A binder for this site on the superinfection exclusion protein of Alkanindiges hydrocarboniclasticus has to cover exposed aromatic rings and prolines while accommodating the acidic side chains around them. The binder here is a nanobody, and both chains are numbered sequentially, without an antibody scheme. All structures and changes in binding are computed, not measured.

Target: MTGSKPDNNTAINNQAGNFKNPLRVWWIPQFPMDEPFYVAVNTVEEGRLIMDTLAKYDIFQFENRIKPDYSNAGGLEEFEDGEWHEWQNEEGDTIDDLLRAEAGV

Starting nanobody: QVQLVESGGGLVQAGGSLRLSCAASGNIYDYSIVGWYRQTPGSQRELVATILLKRGSSAGNTNYVDSVKGRFTISGDNAKNTVYLQMSSLKPEDTAVYYCNLLDIGGSGSKMEKYWGQGTQVTVSS

The starting nanobody is the first baseline, the best design to date, on which mutations are made. It covers target Trp26 with residues from all three CDRs, and target Phe31 with Ile33, Leu47, Thr50 and Leu103.

Tyr31→Asp + Thr50→Lys + Lys54→Asn + Ser108→Phe is predicted to impair binding. No reliable pose emerges, so the cause is inferred. Tyr31 in CDR1 lies against target Trp26, Glu77 and Glu86, where aspartate would face like charges, and asparagine cannot keep the salt bridges from Lys54 in CDR2 to target Glu86 and Asp96.

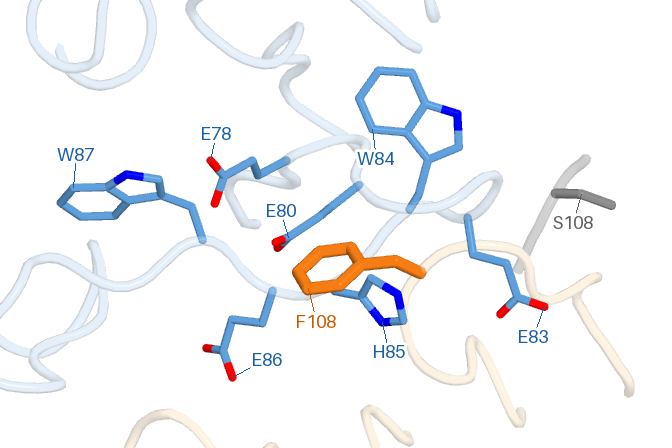
Ser108→Phe is overlaid on the baseline pose near target Glu83, Trp84 and His85, with the old side chain gray, the new one orange and target residues blue. Only one of the repeated predictions is pictured each time, with dashes for its possible hydrogen bonds; the text follows the consensus of the predictions, so the two can differ.

When Thr50→Ile + Gly109→Glu is modeled, the complex is destabilized and its geometry becomes uncertain. In the baseline, Thr50 touches target Phe31, and the Gly109 backbone in CDR3 hydrogen-bonds to target Arg24. Added bulk could disturb either contact.

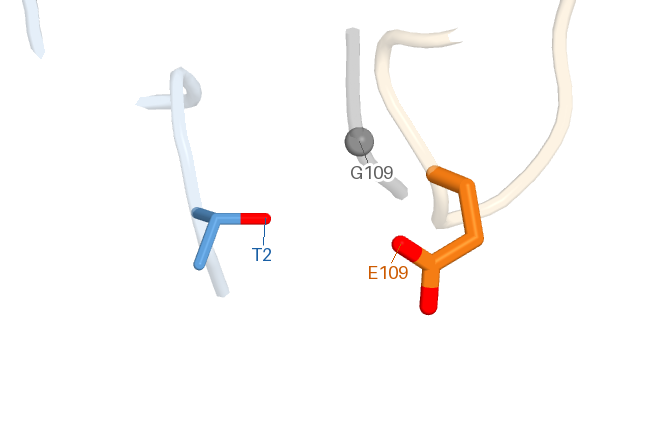
Gly109→Glu is shown with target Thr2.

The computed effect of Ile33→Leu + Gly107→His is unfavorable. Ile33 rests against target Trp26 and Phe31, while Gly107 makes a backbone-to-backbone hydrogen bond with target Trp84. That bond may rely on glycine's flexibility, but there is no dependable pose to check.

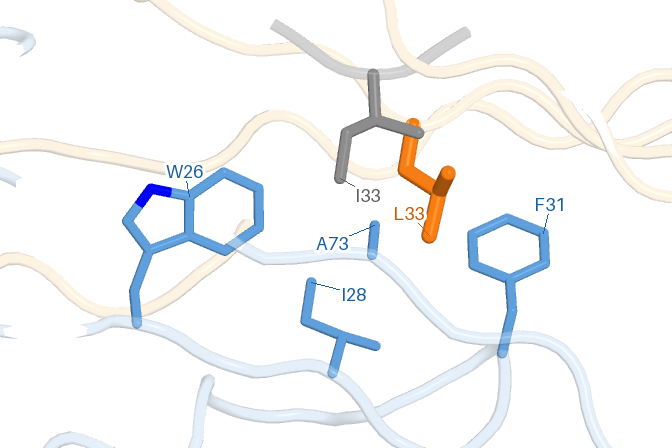
Ile33→Leu is shown with target Trp26, Ile28, Phe31 and Ala73.

The next design carries Ile33→Tyr + Lys54→Asp + Leu103→Phe + Met112→Phe. The expected outcome is a decline, with the new contacts unresolved. Three aliphatic side chains around target Trp26 and Phe31 become rings, which may crowd them, and Asp54 would face the two target acids that lysine pairs with.

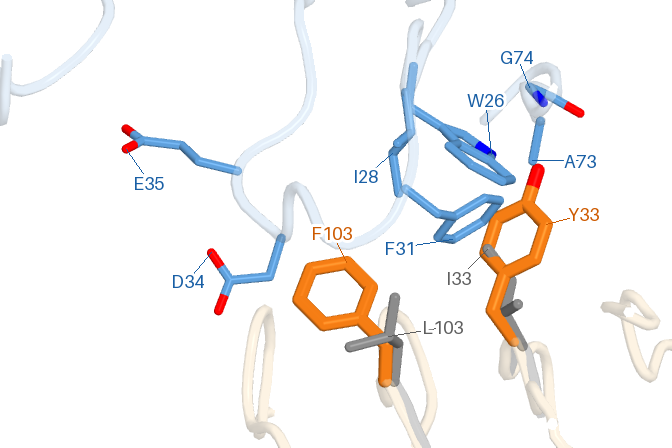
Ile33→Tyr + Leu103→Phe is overlaid on the baseline pose near target Trp26, Phe31 and Asp34.

With Ile33→Val + Leu52→Phe, modeled binding weakens. Both original residues touch target Trp26, so shrinking one and enlarging the other may spoil the fit around the indole, although the nanobody cannot be placed with confidence.

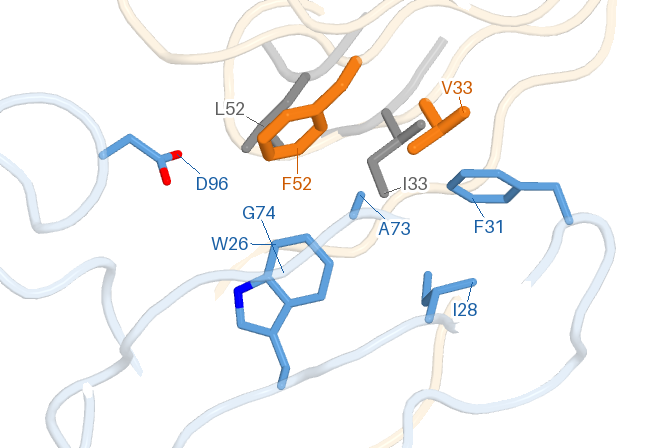
Ile33→Val + Leu52→Phe is shown with target Trp26, Phe31 and Asp96.

Arg55→Asn + Ile105→Gln is a predicted impairment, again without a trustworthy pose. Arg55 has no stable partner in the baseline, whereas Ile105 lies on target Trp26. A polar amide plausibly covers that ring less well.

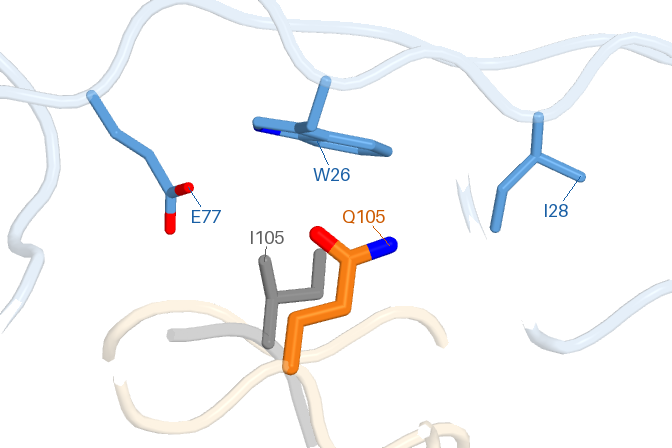
Ile105→Gln is overlaid on the baseline pose beside target Trp26, Ile28 and Glu77.

Modeling Ser110→Val alone destabilizes the complex. Ser110 sits against target Tyr38 and hydrogen-bonds to it through the backbone. Valine's placement is unclear, but its branched side chain may distort this part of CDR3.

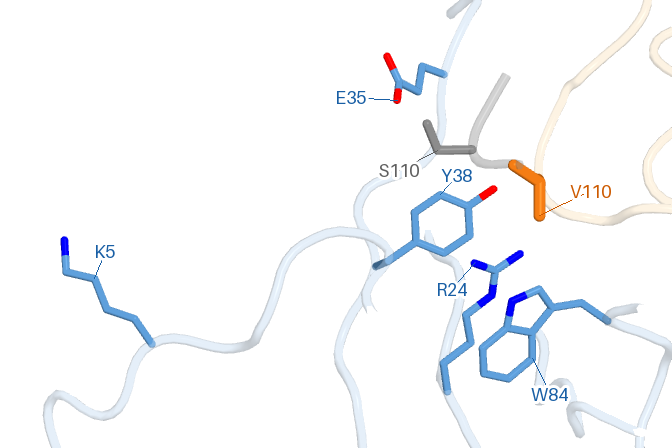
Ser110→Val is shown with target Arg24, Tyr38 and Trp84.

For Tyr31→Val + Ser58→Thr, the predicted effect is unfavorable. Ser58 has no lasting contact, while Tyr31 hydrogen-bonds to target Trp26 and touches two glutamates. With no settled pose, the loss of tyrosine's reach and hydroxyl is only the likelier explanation.

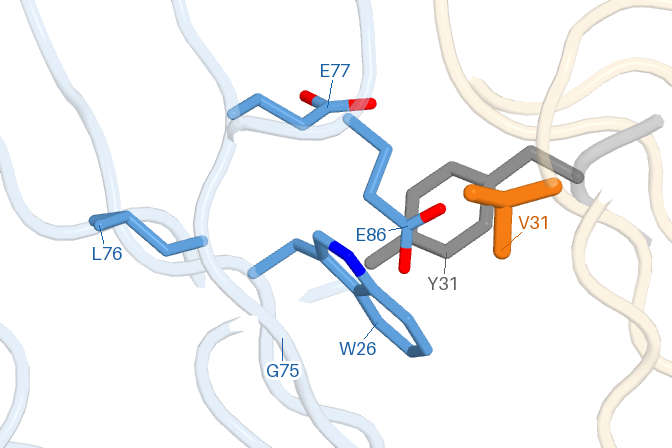
Tyr31→Val is shown with target Trp26, Glu77 and Glu86.

The nanobody next receives Lys54→Arg + Ile105→Leu + Ser108→Gly + Gly109→Ser. Predicted binding improves, and this becomes the baseline. Arg54 keeps the salt bridges to target Glu86 and Asp96, and Leu105 still covers target Trp26. Neither Gly108 nor Ser109 has a steady partner, and the links from Asn63 to target Asn72 and from Met112 to target Ile28 disappear. The contacts do not explain the gain.

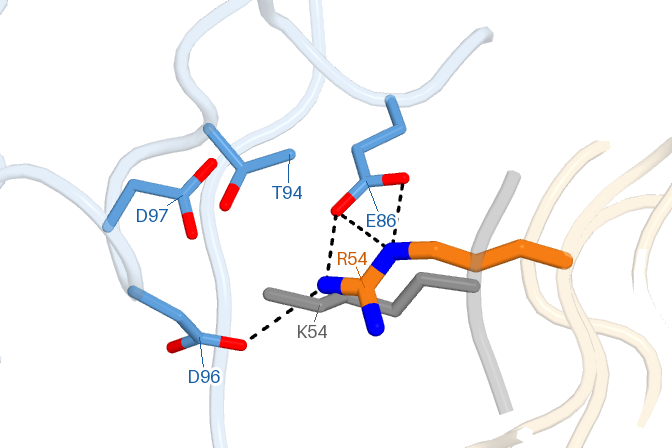
Lys54→Arg is shown with target Glu86, Thr94, Asp96 and Asp97.

When Asn101→Val + Gly106→Ser is applied, binding is expected to strengthen, and both mutations are kept. Val101 meets target Phe31 and Pro32, where asparagine makes no stable contact, while Ser106 loses glycine's marginal contacts. The pose shifts: framework Tyr37 hydrogen-bonds to the backbone of target Phe31, Ser109 reaches target Arg24 and Trp26, and Tyr31 leaves target Trp26 and Glu77. The added nonpolar cover may help, but it cannot be separated from the second mutation or the shift.

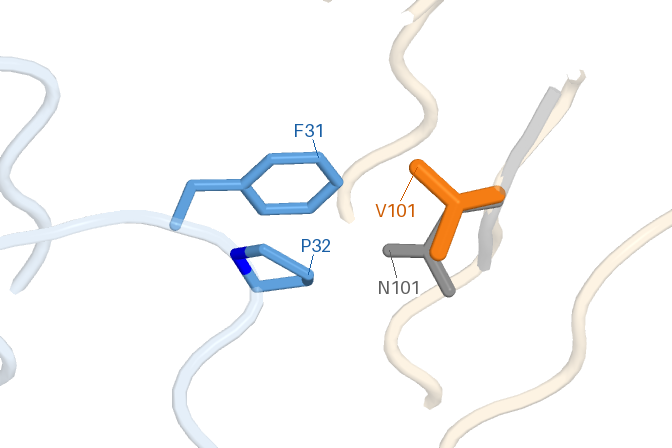
Asn101→Val is shown with target Phe31 and Pro32, with the old binder overlaid on the new pose.

Arg54→Pro + Leu103→Ile + Leu105→Gln + Ser109→Ile brings a large predicted impairment and no credible pose. Proline cannot form the salt bridges of Arg54, and glutamine puts a polar group by target Trp26. Isoleucine also lacks the hydroxyl through which Ser109 now bonds to target Arg24, Tyr38 and Glu77. Any of these could contribute.

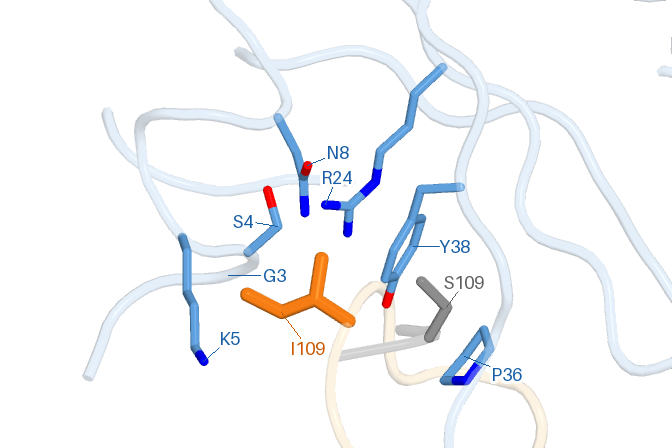
Ser109→Ile is overlaid on the baseline pose near target Arg24, Pro36 and Tyr38.

When Lys114→Val is modeled, the complex is stabilized, giving a new baseline. By this stage Lys114 has lost its original salt bridge to target Asp34 and touches only Pro32. Valine lies against both, and binder Tyr37 gains a hydrogen bond to target Gln30. A compact nonpolar group appears to suit this target loop better than a long, unpaired cation.

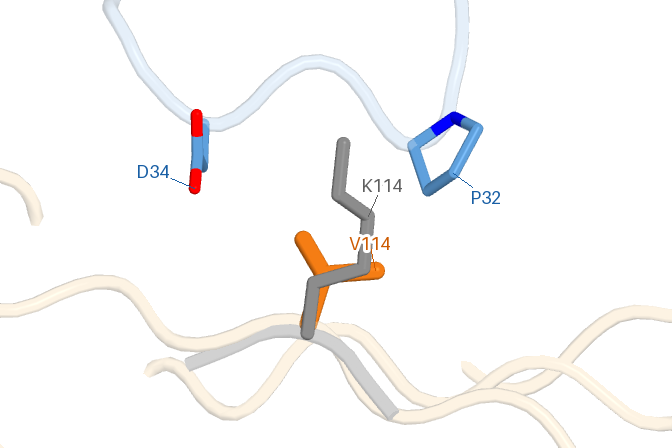
Lys114→Val is shown with target Pro32 and Asp34.

The computed effect of Val34→Leu + Leu52→Ile + Leu103→Glu + Val114→Phe is strongly unfavorable. Val34 and Leu52 only graze the target, but Leu103 covers target Phe31, where burying a carboxylate would be costly. Phe114 may also be too large beside target Pro32 and Asp34. No reliable pose supports either inference.

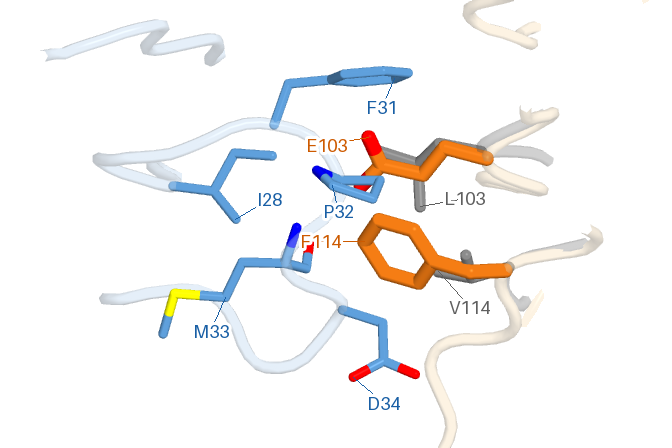
Leu103→Glu + Val114→Phe is overlaid on the baseline pose near target Phe31, Pro32 and Asp34.

Another design introduces Leu52→Phe + Ser109→Gln. The predicted outcome is a decline. Phe52 reaches target Trp26, and binder Tyr31 regains its hydrogen bond to that ring. Gln109, however, abandons serine's network with target Arg24, Tyr38 and Glu77 for the Gly82 backbone and Glu83. That loss seems to outweigh the added contacts.

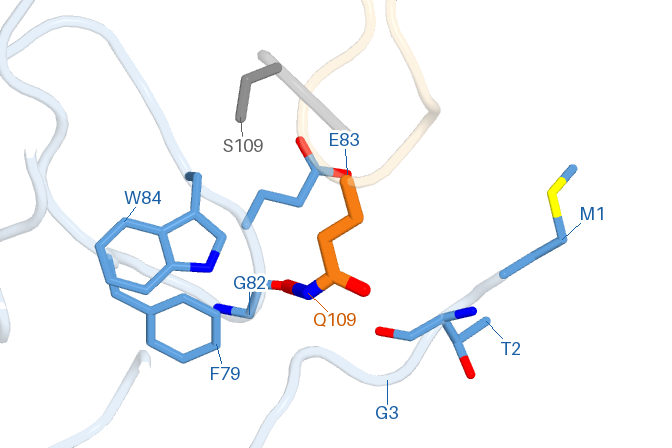
Ser109→Gln is shown with target Gly82, Glu83 and Trp84, with the old binder overlaid on the new pose.

With Val34→Ser + Thr50→Ser + Leu105→Val + Ser110→Lys, binding is expected to weaken sharply. Ser50 stays on target Phe31 and adds a hydrogen bond to target Ser71, and Val105 still touches target Trp26. Lys110 loses the backbone bond to target Tyr38 and merely brushes that residue and the like-charged Arg24. This fits the earlier sensitivity of position 110, though the three smaller side chains may share the blame.

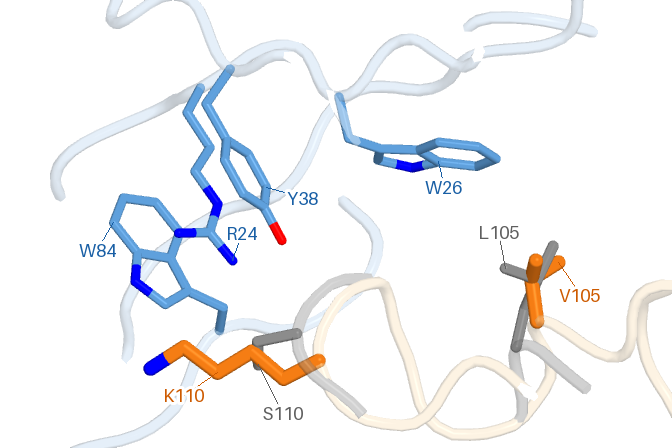
Ser110→Lys + Leu105→Val is shown with target Arg24, Trp26 and Tyr38.

Arg54→His + Ser58→Asp is a predicted improvement, and both mutations join the baseline. His54 trades the salt bridges to target Glu86 and Asp96 for a hydrogen bond to Glu86. It remains against target Thr94, which binder Arg55 now touches too. Ser58 skims target Arg100, but Asp58 has no steady partner. Longer-range attraction to that arginine is possible, yet the contacts leave the gain largely unexplained.

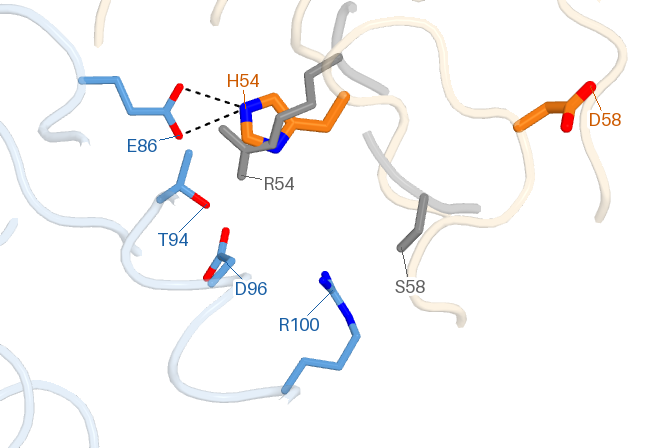
Arg54→His + Ser58→Asp is shown with target Glu86, Thr94, Asp96 and Arg100.

Modeling Met112→Arg greatly destabilizes the complex. Methionine lies across target Trp26, Ile28, Asp34 and Pro36. Arginine retains only Pro36 of these, and although it hydrogen-bonds to target Tyr38 and pairs with Glu77, it comes close to the positive charge of target Arg24. The pose shifts, costing binder Tyr37 and Arg55 hydrogen bonds. The new polar contacts apparently cannot repay the repulsion and lost packing.

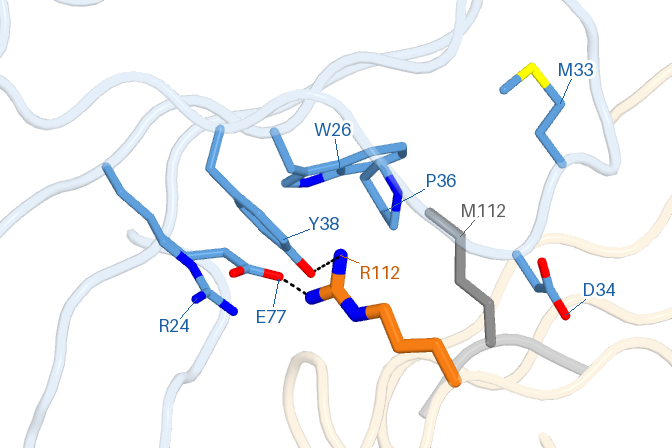
Met112→Arg is shown with target Arg24, Trp26, Pro36, Tyr38 and Glu77.

For Ile33→Tyr, the computed effect is about neutral, and the baseline keeps isoleucine. Tyrosine preserves the contact with target Phe31 and adds target Ala73, but binder Leu47 comes off Phe31. The gain and loss may cancel.

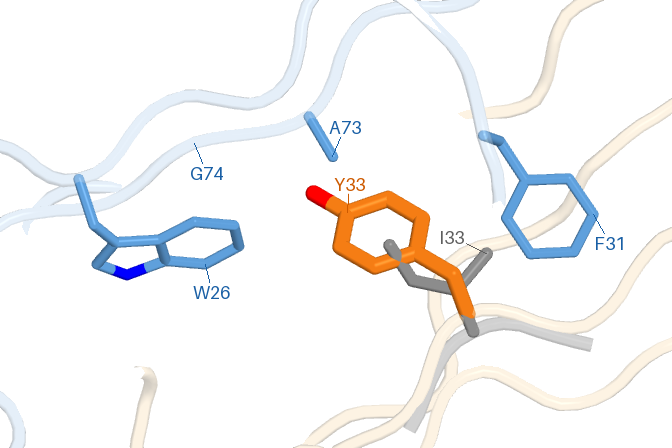
Ile33→Tyr is shown with target Trp26, Phe31 and Ala73.

The baseline is given Leu103→Ile + Ser109→Lys. The predicted outcome is a steep decline, with no dependable pose. Lysine is probably too long for serine's hydrogen-bond network and would bring positive charge near target Arg24. Isoleucine may also fit target Phe31 less well than leucine.

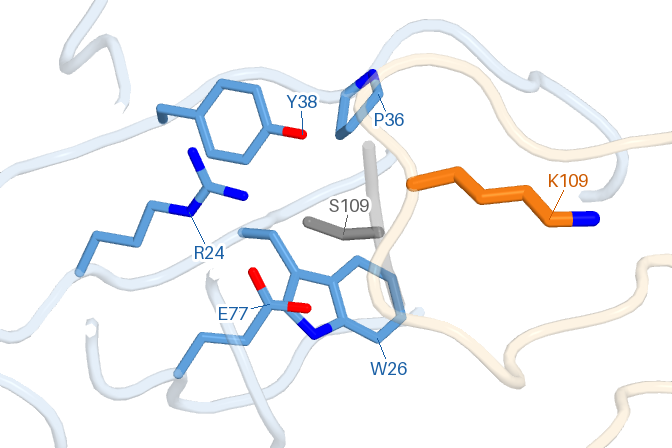
Ser109→Lys is overlaid on the baseline pose near target Arg24, Trp26, Tyr38 and Glu77.

The best design overall carries Lys54→His + Ser58→Asp + Asn101→Val + Ile105→Leu + Gly106→Ser + Ser108→Gly + Gly109→Ser + Lys114→Val. It is predicted to bind far better than the start, with a confidently modeled interface.

Final nanobody: QVQLVESGGGLVQAGGSLRLSCAASGNIYDYSIVGWYRQTPGSQRELVATILLHRGSDAGNTNYVDSVKGRFTISGDNAKNTVYLQMSSLKPEDTAVYYCVLLDLSGGSSKMEVYWGQGTQVTVSS

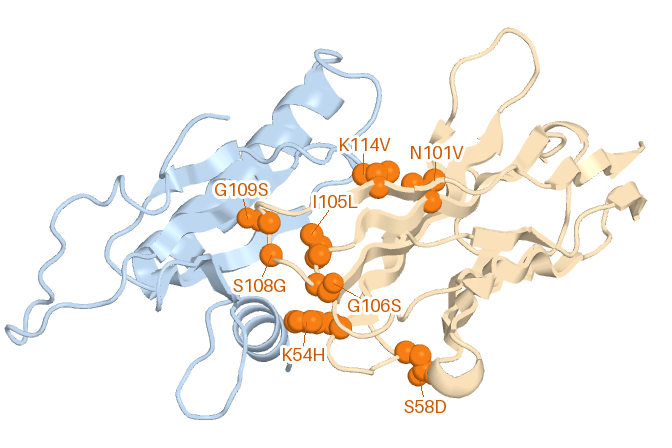
The whole final complex is shown with the target pale blue, the binder pale orange and the side chains that differ from the start as orange spheres.

The predictions favor nonpolar cover of moderate size over the target's exposed rings. Binder Ile33, Leu47, Thr50, Val101 and Leu103 surround target Phe31, while Val101, Val114 and Trp116 meet target Pro32. Binder Tyr37 adds both packing and hydrogen bonds along that loop, and Leu105 and Met112 cover target Trp26.

At the polar margins, they favor a small hydroxyl at binder position 109, bonded to target Arg24, Tyr38 and Glu77, and a hydrogen-bonding residue at 54 facing target Glu86. A salt bridge at 54 appears dispensable in the final setting, where binder Arg55 pairs with target Asp97.

The clearest things to avoid, each tested alone, are arginine at 112 and valine at 110. Designs with larger residues at 109, glutamine at 105 or replacements for Leu103 are also consistently predicted to bind worse, although those mutations always come with others.